# Antibody variants against a DUF86 domain-containing protein

The surface covered by this antibody Fv lay on a DUF86 domain-containing protein from Rhizobiaceae. It spanned helices and an adjoining loop, mixing nonpolar side chains with acidic and basic ones.

Target: MTADRLAGYIAQMNEAALKASDFLSGMGYDAFAADERTQMAVGMTLVLIGDAAARIMQHYPDFPVEHPEIPWNKIKGMRNVVVHDYYELDLPVVFETVQKALPDLVIQLDALRHWRPQGE

Starting design: VH: QLQLQESGPGLVKPSETLTLTCTVSGGSVNTSYEWWVWIRQPPGKGLEWIGHIGSVEYPVYNPSLKSRVTVSVDTSKNQFSLKLNSVAATDTALYYCARLTMDFDIAAFDIWGQGTLVTVSS VL: QSALTQPASVSGSPGQSITISCTGTSSDTMNERRISWYQQHPGKAPELMIYKASERPSGVSDRFSGSKSGNTASLTISGLQAEDEADYYCSSKLKNSRLVFGGGTKLTVL

Predicted complex (target, then binder):
């Protein structure tokens, strides 16, 4: 696995997190809870974030150890719940994830854009 | 370690408004995936969820109480509150505040206050 | 729109195992990730005993175990002791993130 693939996974996480925020822009919880299209669009962004995180954990196992500020296991677990239990999702949890957790994640991911693997 | 403590009057007259406050120590009310909950227990009866509120301030209420109840949070004081309007004798109960930890994986009331008895009597 | 049904009381002798049931009206009400159990001694606040249907928090005895089959969750207490005498409540989630408790079960240790 090359550094370009790792950077690609990090970029995927960052871009999907920004899209989730964009999809909810100007939308309160009541509007979100009534908008199934937006719920599904946000759900797909969470899947994309979690899939990239899972691939980083699988193919670059030292990277999560070096960057514990990112909750890798929780992000992977989130993807699994969205994929396997979509219709049982707690919409307040999804809404809070986009409004609180993803902005923090974007800050952490921006700090990693120039990361290079050791020993190249 | 996070602790919760209820405060408020022990006696309220019928038709008045009950106001209770829960003080959070050892943690923050503005924490992701933590919801701040009011639960009551009439004497000799079971537990009844009243409502809860999270760090994204959208309250969720028990439909049987929704017309009379307000739950709010004050982040500057690290507190959350219950207001129950137009109380009657049937609102006499032990009132608990609790933390609900809820994310994609788990939902559980993992921290409870000691409870405060509220009696509605003339 | 689902309620959780528990037996009003159960009893057992020291050293025995007992099981307390919690039945919802649909599988959506009985999602394993949302099922939890609470122990309440007289005059005390409830304490979390089981979450995610079968997981124990740190500090809870392994004599307490939980399971789910269909629309019924079960709390099992093995090696019953006098201090296990208490009220037990299950909890789950309804639609729109509304929460519900079962009616409670009084456990008597004979």
């Amino acid at each position: 696995m090359t550094a370009d693939r790792l950077a690609g996974y990090i970029a995927q996480m960052n871009e999907a997190a920004l899209k989730a925020s964009d999809f909810l822009s100007g939308m309160g919880y009541d509007a979100f809870a009534a908008d199934e299209r937006t719920q599904m669009a946000v759900g797909m962004t969470l899947v994309l974030i979690g899939d990239a995180a899972a691939r980083i954990m699988q193919h670059y196992p030292d990277f999560p150890v070096e960057h514990p500020e990112i909750p890798w296991n929780k992000i992977k677990g989130m993807r699994n719940v969205v994929v396997h239990d979509y219709y049982e999702l707690d919409l307040p949890v999804v809404f809070e994830t986009v409004q609180k957790a993803l902005p923090d994640l974007v800050i952490q991911l921006d700090a990693l854009r120039h990361w290079r693997p050791q020993g190249e | 370690q996070l602790q919760l403590q209820e405060s408020g009057p022990g006696l309220v007259k019928p038709s008045e408004t009950l106001t209770l406050t829960c003080t959070v120590s050892g943690g923050s009310v503005n924490t992701s995936y933590e919801w701040w909950v009011w639960i009551r227990q009439p004497p000799g009866k079971g537990l009844e969820w009243i409502g809860h509120i999270g760090s994204v301030e959208y309250p969720v209420y028990n439909p049987s109480l929704k017309s009379r109840v307000t739950v709010s949070v004050d982040t500057s004081k690290n507190q959350f509150s219950l207001k129950l309007n137009s109380v009657a004798a049937t609102d006499t109960a032990l009132y608990y505040c609790a933390r609900l930890t809820m994310d994609f994986d788990i939902a559980a009331f993992d921290i409870w206050g000691q409870g405060t008895l509220v009696t509605v009597s003339s | 729109q689902s309620a959780l049904t528990q037996p009003a009381s159960v009893s057992g002798s020291p050293g025995q195992s007992i099981t307390i049931s919690c039945t919802g009206t649909s599988s959506d009400t009985m999602n394993e990730r949302r099922i939890s159990w609470y122990q309440q001694h007289p005059g005390k606040a409830p304490e979390l005993m089981i979450y995610k249907a079968s997981e124990r928090p740190s500090g809870v005895s392994d004599r307490f175990s939980g399971s789910k089959s269909g629309n019924t969750a079960s709390l099992t207490i093995s090696g019953l002791q006098a201090e296990d005498e208490a009220d037990y409540y299950c909890s789950s989630k309804l639609k729109n993130s509304r929460l519900v408790f079962g009616g409670g079960t009084k456990l008597t240790v004979l």

The prefixes H: and L: mark the binder's heavy and light chains, and residues without a prefix belong to the target. Numbering is sequential along each chain. All structures, and all gains, losses and neutral effects, were computed rather than measured.

In the starting design, which served as the first lead, the heavy-chain loops gathered around the helix bearing V93, E96 and T97, while the light chain met D90.

## Step 1: H:S55D + H:F104S

For predicted binding, H:S55D + H:F104S was severely detrimental. H:S55 had hydrogen-bonded to E96, and H:F104 had nestled among L46, M78, V81, V93, V94 and T97. The variant could not be placed reliably, so its contacts were unknown. Plausibly, aspartate repelled E96 and serine left the nonpolar patch uncovered.

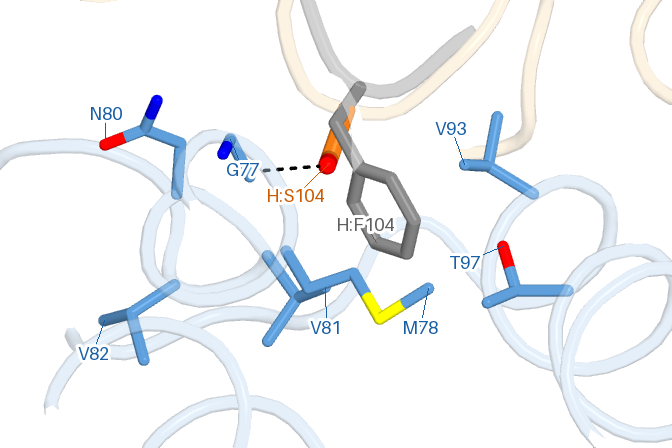
H:F104S is shown near M78, V81 and V93, with the old side chain gray, the new one orange and target residues blue. These views use one predicted model apiece and draw its polar contacts as dashes; only those that persist from model to model count as bonds in the text.

## Step 2: H:M102I + H:D103K

The thing to know about H:M102I + H:D103K is that it greatly weakened the modelled interaction. H:M102 had rested on V93, which H:D103 only grazed. No dependable arrangement emerged for the variant. Reversing a charge near K74 may have been costly, as may isoleucine's branching close to the backbone.

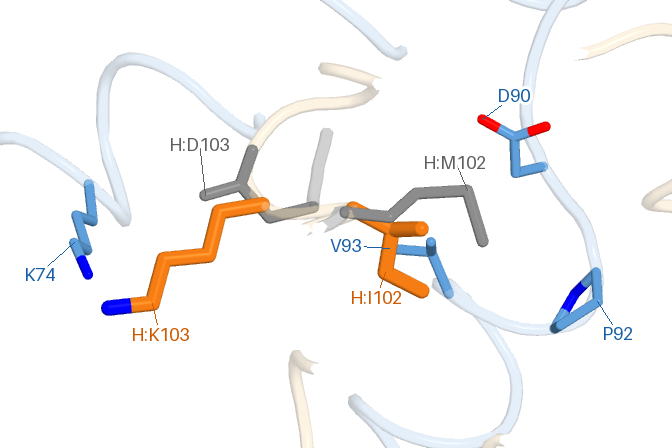
H:M102I + H:D103K is overlaid on the earlier design's pose beside K74, D90, P92 and V93.

## Step 3: H:S32T + H:M102L

After H:S32T + H:M102L, the binder was predicted to hold the target more tightly, and this variant became the current lead. H:T32 packed against E96 and K100, which serine had scarcely reached, perhaps thanks to its extra methyl group. H:L102 kept methionine's contact with V93. Elsewhere, H:S55 added a backbone hydrogen bond to E96, and H:Y33 left V93. Neither mutation could be credited alone.

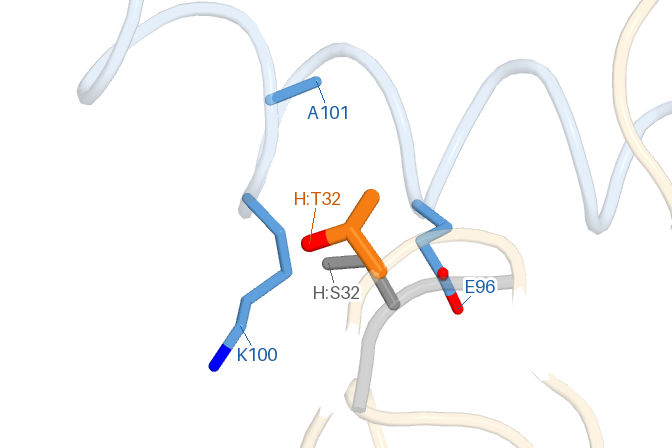
H:S32T is shown with E96, K100 and A101.

## Step 4: H:Y58I

With H:Y58I, the binder was computed to grip the target better, and the mutation joined the current lead. Tyrosine had lain against Y29, whereas isoleucine touched both Y29 and F95. H:V56 gave up F95, and H:Y33 regained V93. A compact aliphatic side chain apparently fitted these aromatic residues better than another ring did.

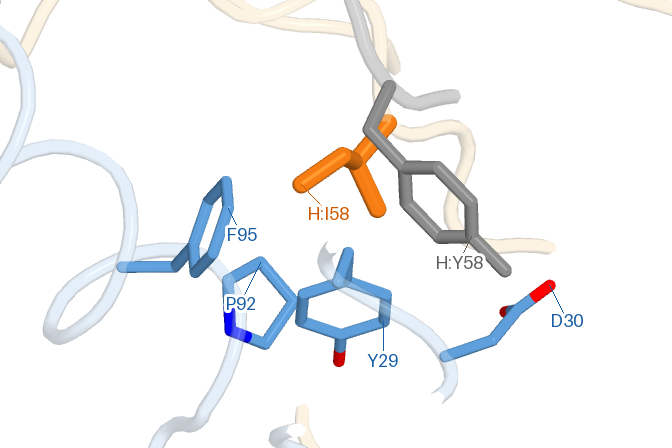
H:Y58I is shown with Y29, D30, P92 and F95.

## Step 5: H:T32E + H:F104Q

Note that H:T32E + H:F104Q was expected to weaken the complex greatly. Of phenylalanine's broad footprint, H:Q104 retained only V81. H:E32 exchanged E96 for K100 and A101, hydrogen-bonding to the latter's backbone, but approached the target's acidic D104. Lost nonpolar packing and charge repulsion may both have contributed.

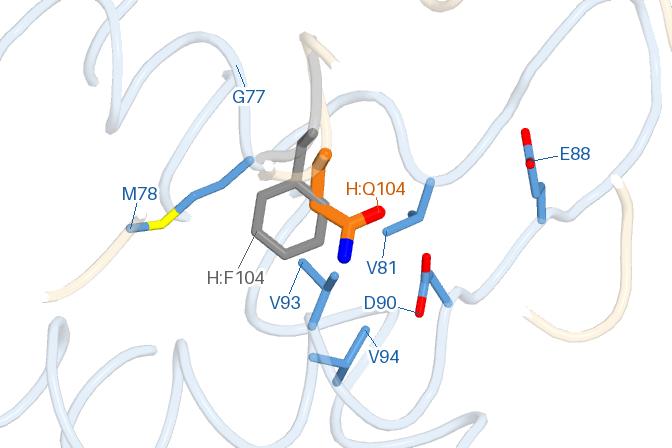
H:F104Q is shown with M78, V81, V93 and V94.

## Step 6: H:W35D + L:S97K

In the H:W35D + L:S97K variant, predicted binding was weaker than in the current lead. H:W35 had covered P92, V93 and E96, and aspartate replaced that packing with a negative charge near E96, probably a poor exchange. L:K97 still touched P92 but lacked serine's hydrogen bond to D90.

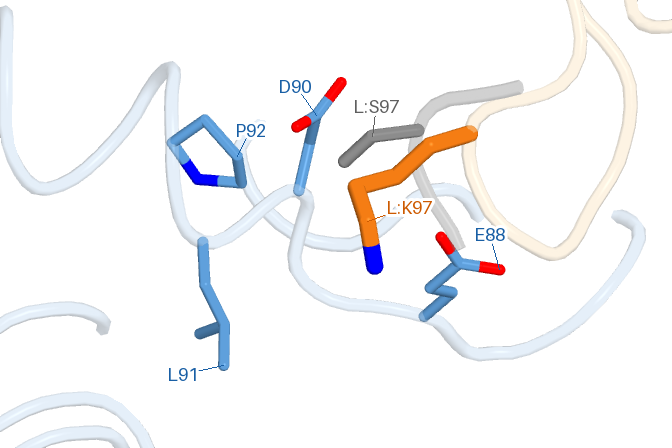
L:S97K is shown with E88, D90, L91 and P92.

## Step 7: H:Y33L + H:I58W

As far as computed binding went, H:Y33L + H:I58W was detrimental. H:L33 kept V93 and the backbone hydrogen bond to E96, but lost tyrosine's reach to K74, T97 and A101. H:W58 touched Y29 and D30 and missed F95, suggesting a poorer fit for the large ring. The salt bridge from H:D103 to K74 also disappeared.

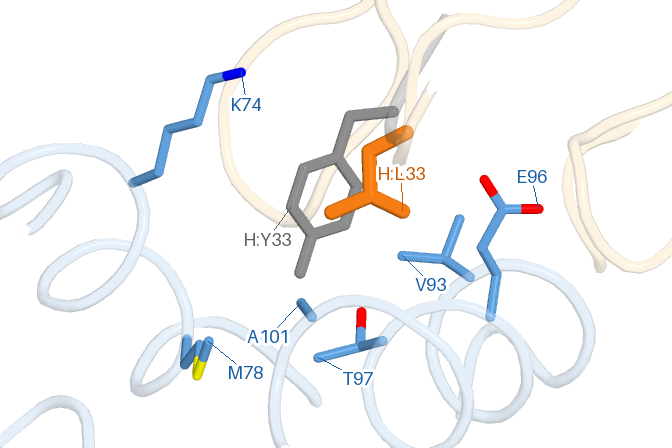
H:Y33L is shown with K74, V93, E96 and T97.

## Step 8: H:S55T + H:I58N

The main point about H:S55T + H:I58N is that it weakened the predicted interaction. H:T55 traded serine's hydrogen bonds with E96 for one with K100. H:N58 stayed on Y29 and bonded to E96 and the backbone of P92, but left F95. The new polar contacts seemingly did not repay what was lost, perhaps because polar groups must shed water to form them.

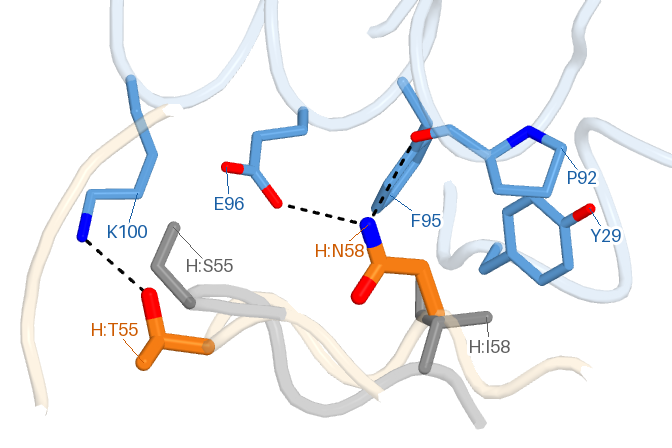
H:S55T + H:I58N is shown with Y29, P92, F95, E96 and K100.

## Step 9: H:T32V + H:Y33I

After H:T32V + H:Y33I, the modelled binder held on far more loosely than the current lead did. H:V32 lay against K100 and A101 instead of E96. H:I33 only brushed E96 and T97, losing tyrosine's packing and hydrogen bonds, including the backbone bond to E96. Isoleucine's branch beside the main chain may have displaced the loop.

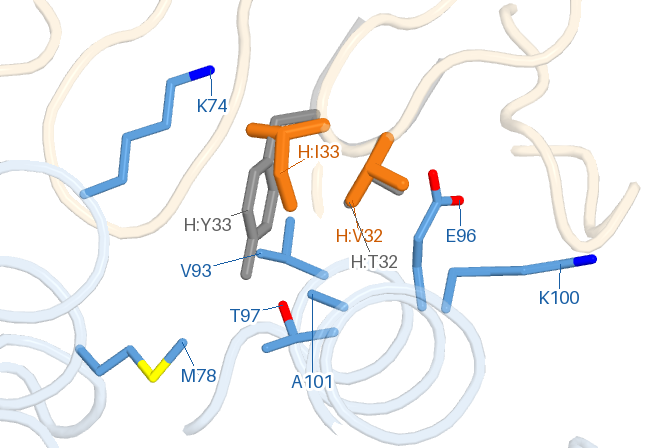
H:T32V + H:Y33I is shown with E96, T97, K100 and A101.

## Step 10: H:S55N + H:F104E

With H:S55N + H:F104E, the predicted grip was much worse. H:E104 formed a salt bridge with K74 and touched G77, but abandoned the nonpolar side chains that phenylalanine had covered. H:N55 kept only its backbone bond to E96, and H:Y33 lost its own. An ion pair was apparently no substitute for these interactions.

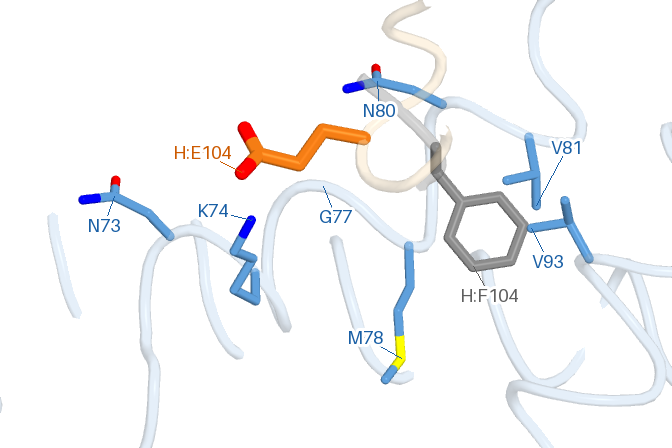
H:F104E is shown with K74, G77, M78 and V81.

## Step 11: H:Y33G + H:I58F

H:Y33G + H:I58F was expected to weaken the complex. H:G33 preserved the backbone bond to E96 but none of tyrosine's side-chain contacts, and H:D103 parted from K74. H:F58 touched Y29 and F95, as isoleucine had. These contacts alone could not establish whether the missing ring or the added one was responsible.

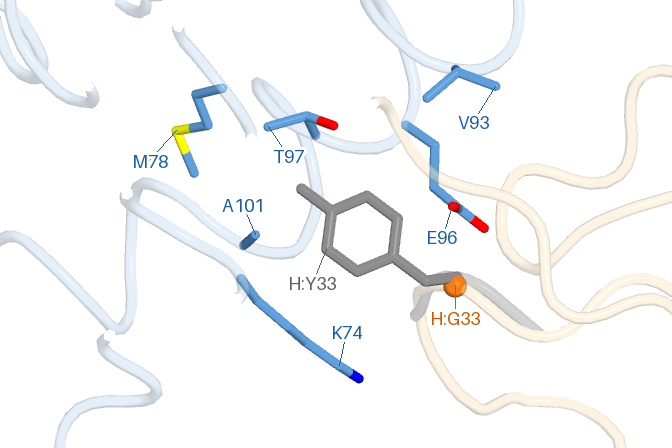
H:Y33G is shown with K74, V93, E96 and T97.

## Step 12: H:D105N

In the H:D105N variant, computed binding was about as strong as in the current lead, which was retained. Aspartate had hardly reached N80, whereas asparagine touched G77 and hydrogen-bonded to the backbone of K74. Meanwhile H:Y33 and H:D103 lost their contacts with K74, so gains and losses may have cancelled.

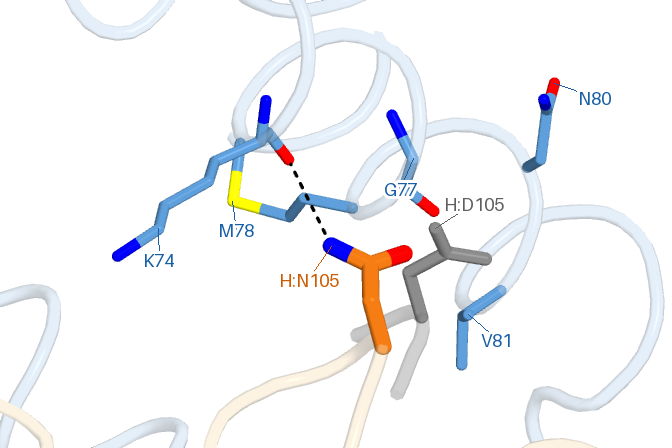
H:D105N is shown with K74, G77 and N80.

## Step 13: H:T32V + H:Y33G

For predicted binding, H:T32V + H:Y33G was roughly neutral, and it was not carried forward. H:V32 kept threonine's contact with E96 and added K100, while H:G33 retained only the backbone bond to E96.

This variant differed from that of step 9 solely by glycine in place of isoleucine, suggesting that backbone placement mattered more than the tyrosine ring. It also cast suspicion on H:I58F in step 11, although H:V32 might have compensated here.

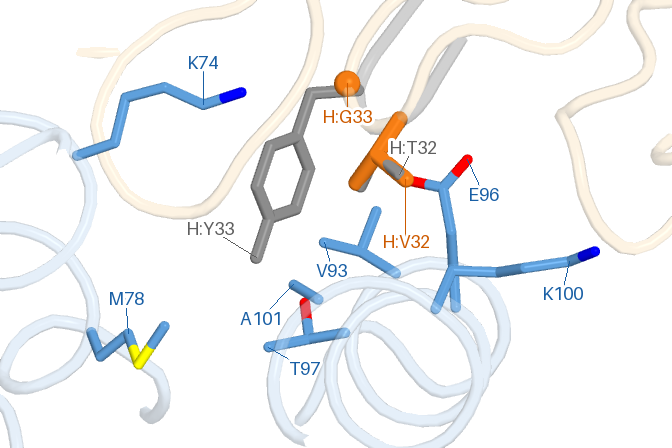
H:T32V + H:Y33G is shown with E96, T97, K100 and A101.

## Step 14: L:R33H + L:K93M

The thing to know about L:R33H + L:K93M is that it left modelled binding much the same, so the current lead stood. L:H33 largely lost arginine's contact with N80. L:M93 gave up lysine's salt bridge to D90 and made a backbone hydrogen bond to Y86. New heavy-chain contacts with N80 and E96 may have offset the losses.

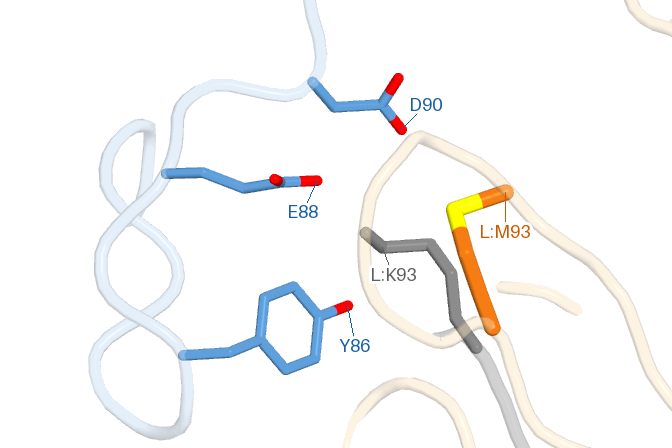
L:K93M is shown with Y86, E88 and D90.

## Step 15: H:T101I + L:R34F

After H:T101I + L:R34F, the binder was predicted to hold on more tightly than the current lead did, and both mutations were kept. L:R34, initially paired with D90, had by now no consistent partner, whereas L:F34 settled against V83. H:T101 had skimmed K74, and H:I101 made no lasting target contact. Elsewhere, H:F104 and H:D105 gained contacts with N80, and L:T29 reached D85. Covering nonpolar V83 was a plausible benefit, but an indirect effect of H:I101 on its loop could not be excluded.

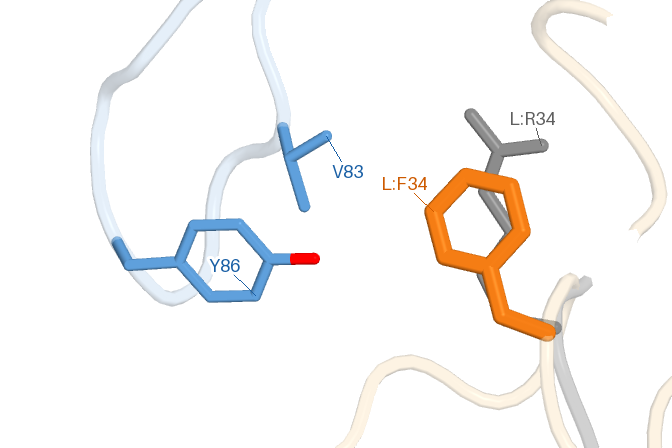
L:R34F is shown with V83 and Y86.

## The resulting design

The step 15 variant was the best overall. It carried H:S32T + H:Y58I + H:T101I + H:M102L + L:R34F and was predicted to bind far better than the start, through a confidently modelled interface.

Final design: VH: QLQLQESGPGLVKPSETLTLTCTVSGGSVNTTYEWWVWIRQPPGKGLEWIGHIGSVEIPVYNPSLKSRVTVSVDTSKNQFSLKLNSVAATDTALYYCARLILDFDIAAFDIWGQGTLVTVSS VL: QSALTQPASVSGSPGQSITISCTGTSSDTMNERFISWYQQHPGKAPELMIYKASERPSGVSDRFSGSKSGNTASLTISGLQAEDEADYYCSSKLKNSRLVFGGGTKLTVL

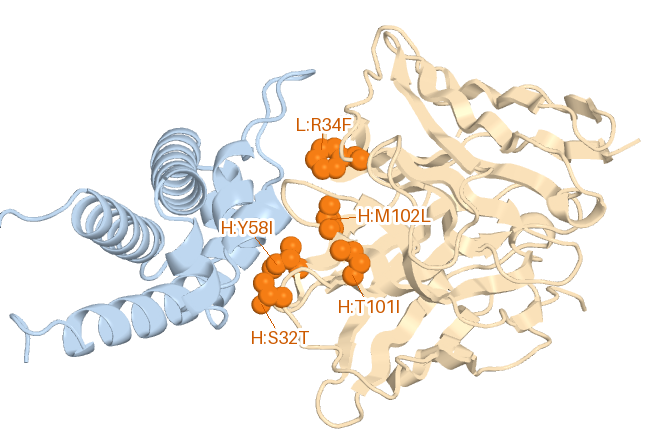
The whole complex is shown with the target pale blue, the binder pale orange and side chains differing from the start as orange spheres.

## What the target wants from a binder

The predictions favored a large nonpolar side chain, H:F104, on the patch around M78, V81 and V93, with H:L102 and H:W35 also covering V93. Around E96, they favored the small hydroxyl of H:S55 and a backbone hydrogen bond from H:Y33, with H:T32 packed alongside. They preferred aliphatic H:I58 against Y29, the only gain traced to a single mutation, and L:F34 against V83 in combination with H:I101.

The changes to avoid were inferred from paired mutations and so were less certain individually. They included polar replacements for H:F104, aspartate facing E96, lysine at H:103, isoleucine at H:33, and aromatic or polar residues at H:58. Overall, the predictions favored keeping nonpolar surfaces covered and the bonds to E96 intact over trading them for new polar contacts.